# Side-chain substitutions in a nanobody directed at a YCII-related protein

The starting design was a 122-residue nanobody whose position on its target, a bacterial YCII-related domain-containing protein, could not be modelled with confidence. Nothing described here was made or assayed; all structures and binding effects were computed.

Target sequence: MHYVIYAYDHANALDRRMAARPAHIDYVGQLKAAGKFLLGGALLDPAGNMIGSMLILNLETEDELTTYLHTDPYIVQGVWDTIDIKPFRQANV

Starting design: QVQLQESGGGLVQAGGSLRLSCAVSGSIFNFDFMDWYRQAPGKQRELVASLSSSGSTKYADSVKGRFTITRDNAKNTVYLQMNSLKPEDTAVYYCHALRLSLSPDGLAKPYWGQGTQVTVSS

Modelled complex:
């Protein structure tokens, strides 16, 4: 199952985001190597500042989603305030 | 608003025990997970114990057999019983709650306490 994830940072979380980012990139790299990550990056405000994240994950079970939600450094280090998760189907175009 | 307040931390000698409490207050009490994390100086925050709403538990390998997570629903409180404490258990311990609403809107909302210090002396 593919999931699209929009995660929004806490107010004033930029320092925490920058501190957690190397671990987050490493974790996402591990997901990619396992075929569990399709696309992702930072959400930006109009001035180009990072204010959140978007990811598309390929997870086979709810247990894998739960594991993700307990493991991602941006969650564990308190960078993300809210996480919007939708089941997702890529259009055939 | 949801608030998580930890208590029960302190200084203890190696081999001793502590019980941490996490009191939940506010408008939401039906969490899918109640968890304990810890962060030692210079290290990343790590999951110590997790308790699901169905009663399933998970523990870090470093604490299995020594730590027990439990819940008292009447008091809206989660506990971490820590036995046979070692100096390497020294950390700030954080209560964490996760609410999942996957229908109709997929939403995951993590909540964090402010942390309580546990110091284990040799």

Each variant was built on, and compared with, the best design so far, called the parent sequence. Residues are numbered sequentially along each chain, without an antibody numbering scheme, and all substitutions are in the binder.

## The CDR loops

The variant combining S50T in CDR2 with L98I in CDR3 was expected to bind less tightly than the parent sequence. Both substitutions placed a branch next to the backbone, but neither design had a reliable pose, and the loss could not be assigned to either change.

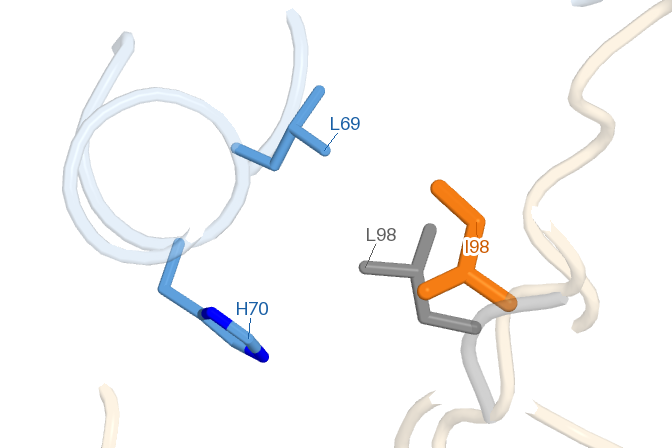
Close-up of L98I near target Leu69 and His70, with the old side chain in gray, the new one in orange and target residues in blue. In every panel, a dashed line is a polar contact in that particular model; the text follows the consensus of the predictions, so the two can differ.

The CDR3 pair L100K and L107I roughly matched the parent sequence in predicted binding. One introduced a positive charge and the other reshaped a hydrophobic side chain. The pose remained uncertain, and the pair was not kept.

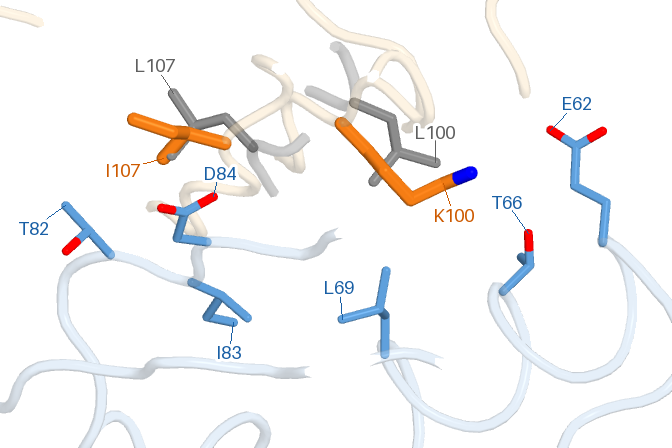
L100K and L107I, shown with target Glu62, Thr66, Leu69, Thr82, Ile83 and Asp84.

In CDR1, F33E was predicted to disfavor binding. An aromatic ring gave way to a carboxylate, which is costly to bury, although no dependable contacts were available to test that explanation.

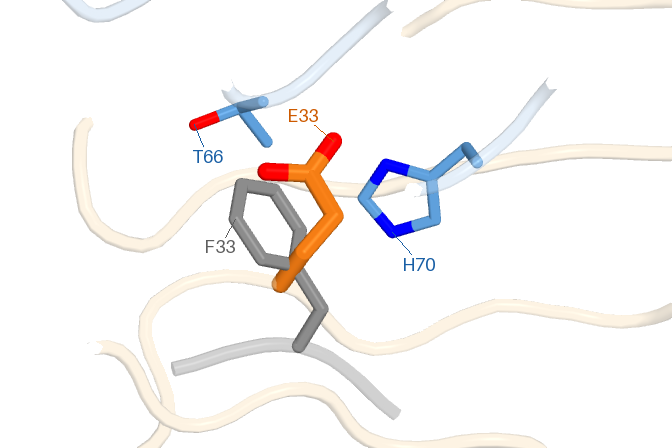
F33E, shown with target Thr66 and His70.

Compared with the parent sequence, the CDR3 variant A108W ranked lower for predicted binding. Replacing a methyl group with an indole may have crowded the loop, but the binder could not be placed well enough to tell.

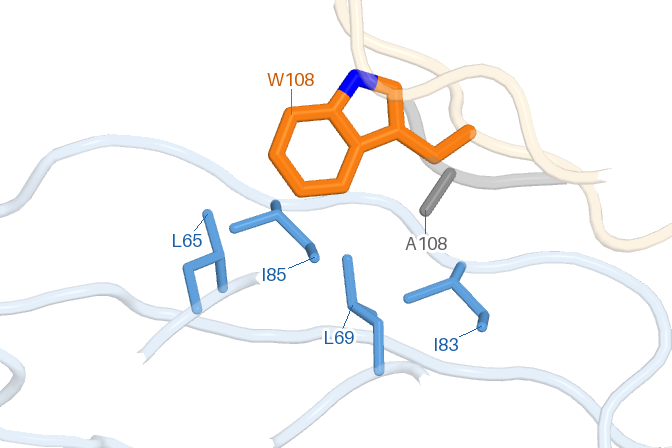
A108W, shown with target Leu65, Leu69, Ile83 and Ile85.

The variant carrying A108D and K109L was expected to bind more weakly. Adding an acid and removing the adjacent base made this stretch of CDR3 more negative. Their separate effects were unknown, and no clear binding mode emerged.

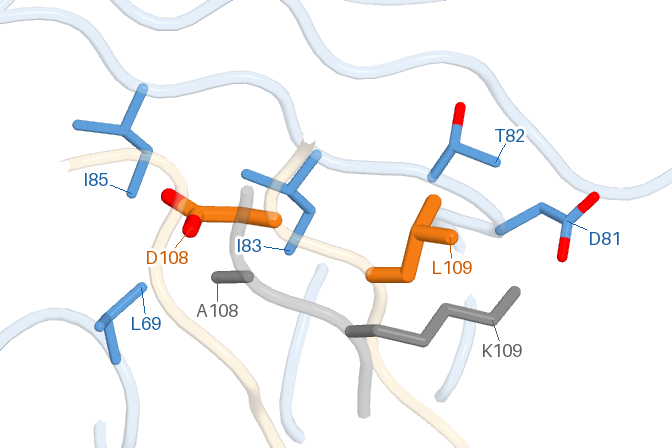
A108D and K109L, shown with target Leu69, Asp81, Thr82, Ile83 and Ile85.

## CDR1 and the flanks of CDR3

F33R underperformed the parent sequence in computed binding, again without a settled pose. Since both charges had now fared poorly at this CDR1 position, loss of the phenyl ring seemed a likelier cause than the sign of the charge.

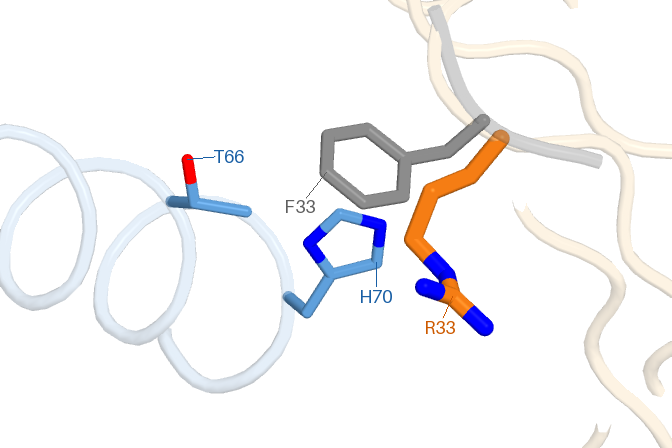
F33R, shown with target Thr66 and His70.

Also in CDR1, D35N was predicted to work against binding. Asparagine keeps the size of aspartate but loses its charge and trades an acceptor oxygen for a donor group. The carboxylate may therefore have mattered, though no partner could be identified at this stage.

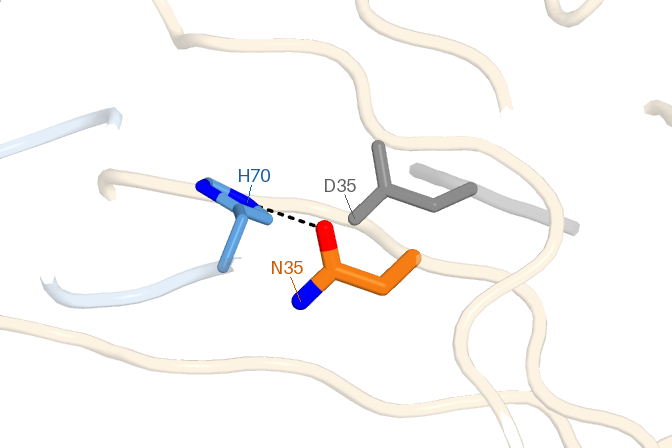
D35N, shown with target His70.

Set against the parent sequence, L98N placed lower for predicted binding. It put a polar amide of similar size in place of a hydrophobic side chain near the start of CDR3. The orientation on the target stayed unresolved.

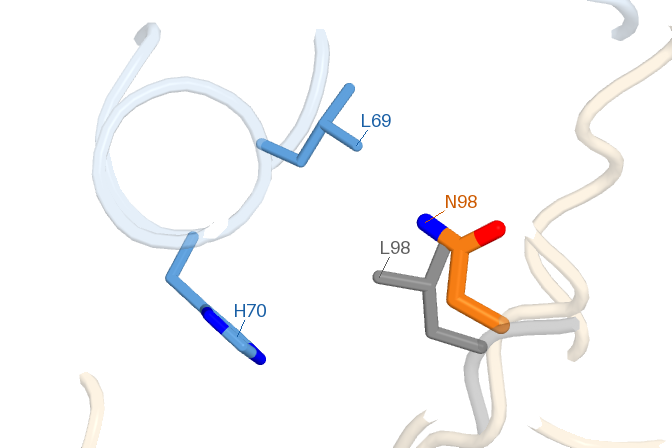
L98N, shown with target Leu69 and His70.

The CDR3 variant K109R was expected to hold the target less tightly. The positive charge was preserved, suggesting that lysine's slimmer shape or hydrogen-bonding geometry also counted, although there were no reliable contacts to consult.

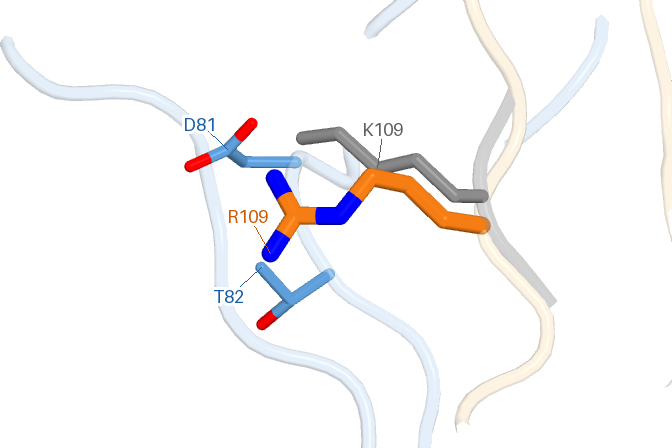
K109R, shown with target Asp81 and Thr82.

Together, F33L and L98Y fell short of the parent sequence in predicted binding. The pair removed an aromatic ring from CDR1 and added one to CDR3. Retaining hydrophobic bulk was apparently insufficient, but the uncertain pose did not reveal which change was responsible.

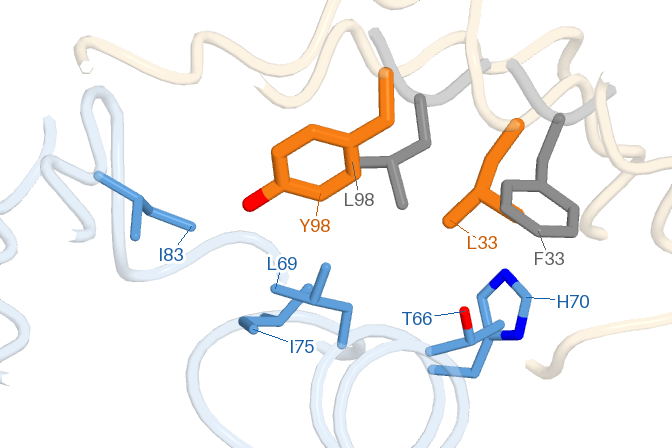
F33L and L98Y, shown with target Thr66, Leu69, His70, Ile75 and Ile83.

K58N in CDR2, combined with A108W in CDR3, was computed to disfavor binding, and the binder still lacked a defined placement. Tryptophan had already lost ground alone, so the result said little about removing the charge of Lys58.

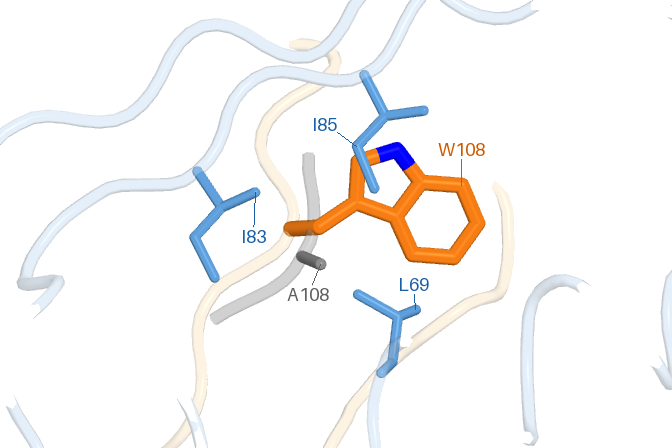
A108W, shown with target Leu69, Ile83 and Ile85.

Relative to the parent sequence, L98Q ranked lower for predicted binding, with no trustworthy pose. Every variant altering Leu98 had lost ground, and the two amides, each tested alone, suggested a preference for a nonpolar side chain. The starting design remained the parent sequence.

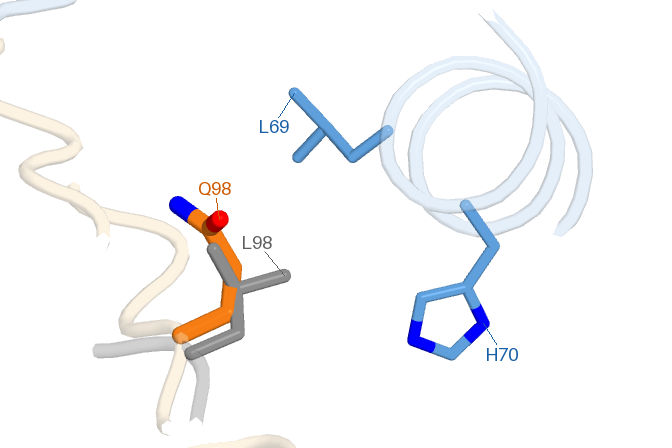
L98Q, shown with target Leu69 and His70.

## The middle of CDR3

The D105Y variant was expected to bind more tightly than the parent sequence, and it was carried forward. Whereas the Asp105 design could not be placed confidently, Tyr105 rested against Ile85 and Pro87 on a strand of the target. An aromatic ring plausibly suited this nonpolar patch better than a carboxylate and helped the loop settle.

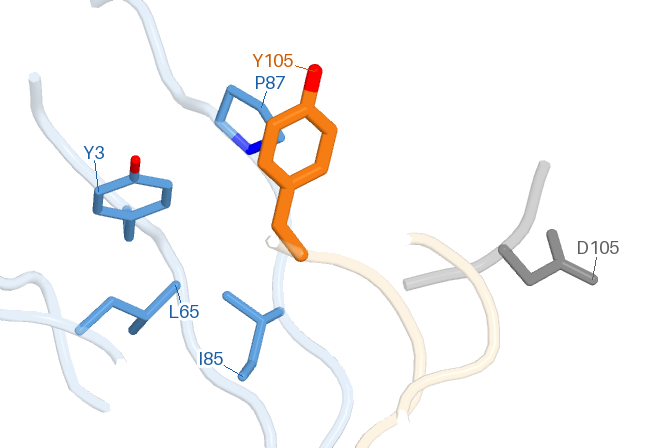
D105Y, with the old binder laid onto the new pose, shown with target Tyr3, Leu65, Ile85 and Pro87.

L102I outperformed the D105Y design in predicted binding and joined the parent sequence. Neither leucine nor isoleucine touched the target consistently, and the binder's Ala108 lost its packing against target Leu69. The contacts thus did not explain the gain, which may have reflected a change in loop conformation.

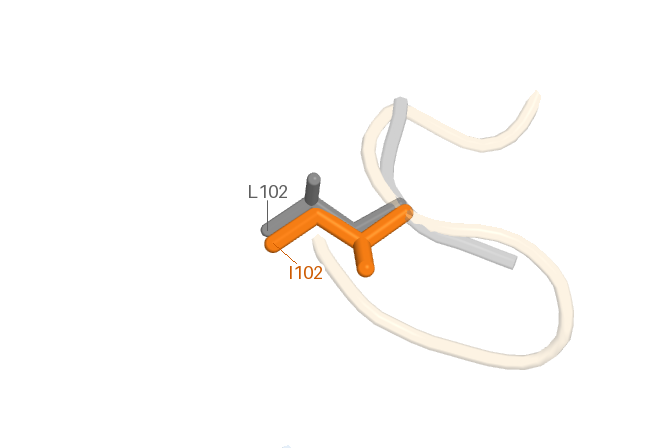
L102I, with no target residue close enough to be drawn.

## CDR3 positions 100 and 108

A108S was predicted to disfavor binding strongly and was not retained. Serine, like alanine, formed a backbone-to-backbone hydrogen bond with target Ile83, and it also packed against that residue. Elsewhere the loop's contacts shifted. The binder's Tyr105 left target Ile85 and Pro87, its Pro104 moved from target Glu62 to Lys86, and its Ile102 met target Leu65 and Pro87. The added hydroxyl may have favored a loop arrangement that was poorly supported in this sequence.

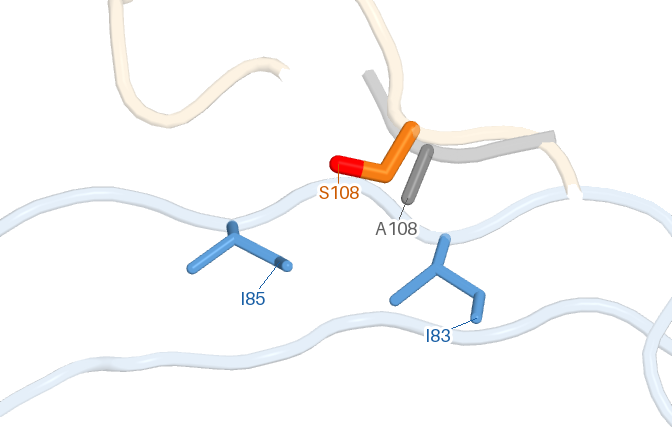
A108S, shown with target Ile83 and Ile85.

Compared with the same parent sequence, the variant combining L100Y and A108S ranked far higher for predicted binding, and both substitutions were kept. Leu100 had only grazed target Leu69. Tyr100 lay against Leu65, Thr66 and Leu69 on the target helix and hydrogen-bonded to Glu62, while Ser108 preserved the backbone bond to Ile83. The binder's Ile102 gained packing on target Ile85, and its Pro110 on target Ile75. Tyr105 again lost Ile85 and Pro87, and Pro104 lost Glu62.

Because this variant differed from the preceding one only by L100Y, tyrosine accounted for the reversal in the presence of Ser108. Its ring and hydroxyl probably anchored the shifted loop to the helix. L100Y was not tested alone, so whether serine helped or was merely tolerated remained unknown.

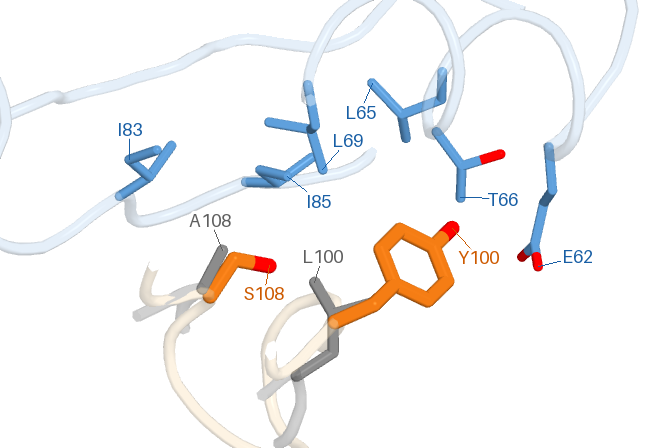
A108S and L100Y, shown with target Glu62, Leu65, Thr66, Leu69, Ile83 and Ile85.

## The assembled interface

The best design overall carried L100Y, L102I, D105Y and A108S. It had a confidently modelled interface and was predicted to bind far better than the starting design.

Final design: QVQLQESGGGLVQAGGSLRLSCAVSGSIFNFDFMDWYRQAPGKQRELVASLSSSGSTKYADSVKGRFTITRDNAKNTVYLQMNSLKPEDTAVYYCHALRYSISPYGLSKPYWGQGTQVTVSS

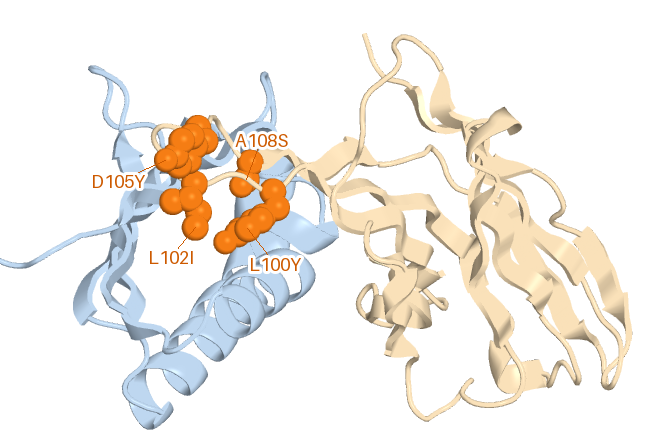
The whole final complex, with the target in pale blue, the binder in pale orange and side chains that differ from the start as orange spheres.

The predictions favored a binder that covered the target's helical face with nonpolar side chains and well-placed polar groups. Tyr100 supplied both, and the binder's Leu98 packed on target Leu69. In CDR1, Phe33 lay against target Thr66 and His70, and Asp35 hydrogen-bonded to His70. These contacts offered a retrospective explanation for the early losses at positions 33, 35 and 98. The framework also took part: Tyr37, Arg45 and Trp112 packed on target Val76 and hydrogen-bonded to the backbones of His70, Val76 and Ile75, respectively.

Along the target's strand, the models favored backbone pairing with Ile83 through a small residue at binder position 108, with the merit of serine depending on position 100. The binder's Lys109 formed a salt bridge and a backbone hydrogen bond with target Asp81, while Leu107 packed on Asp84 and Pro110 on Ile75 and Ile83. Target Ile85 and Pro87 appeared to suit a hydrophobic partner, first Tyr105 and finally Ile102.

The predictions argued against charge at binder position 33, amides at 35 or 98, tryptophan at 108 and arginine at 109, although these were tested only before a reliable pose emerged. They also argued against Ser108 alongside Leu100, and most clearly favored pairing that serine with a tyrosine able to cover the helix and reach Glu62.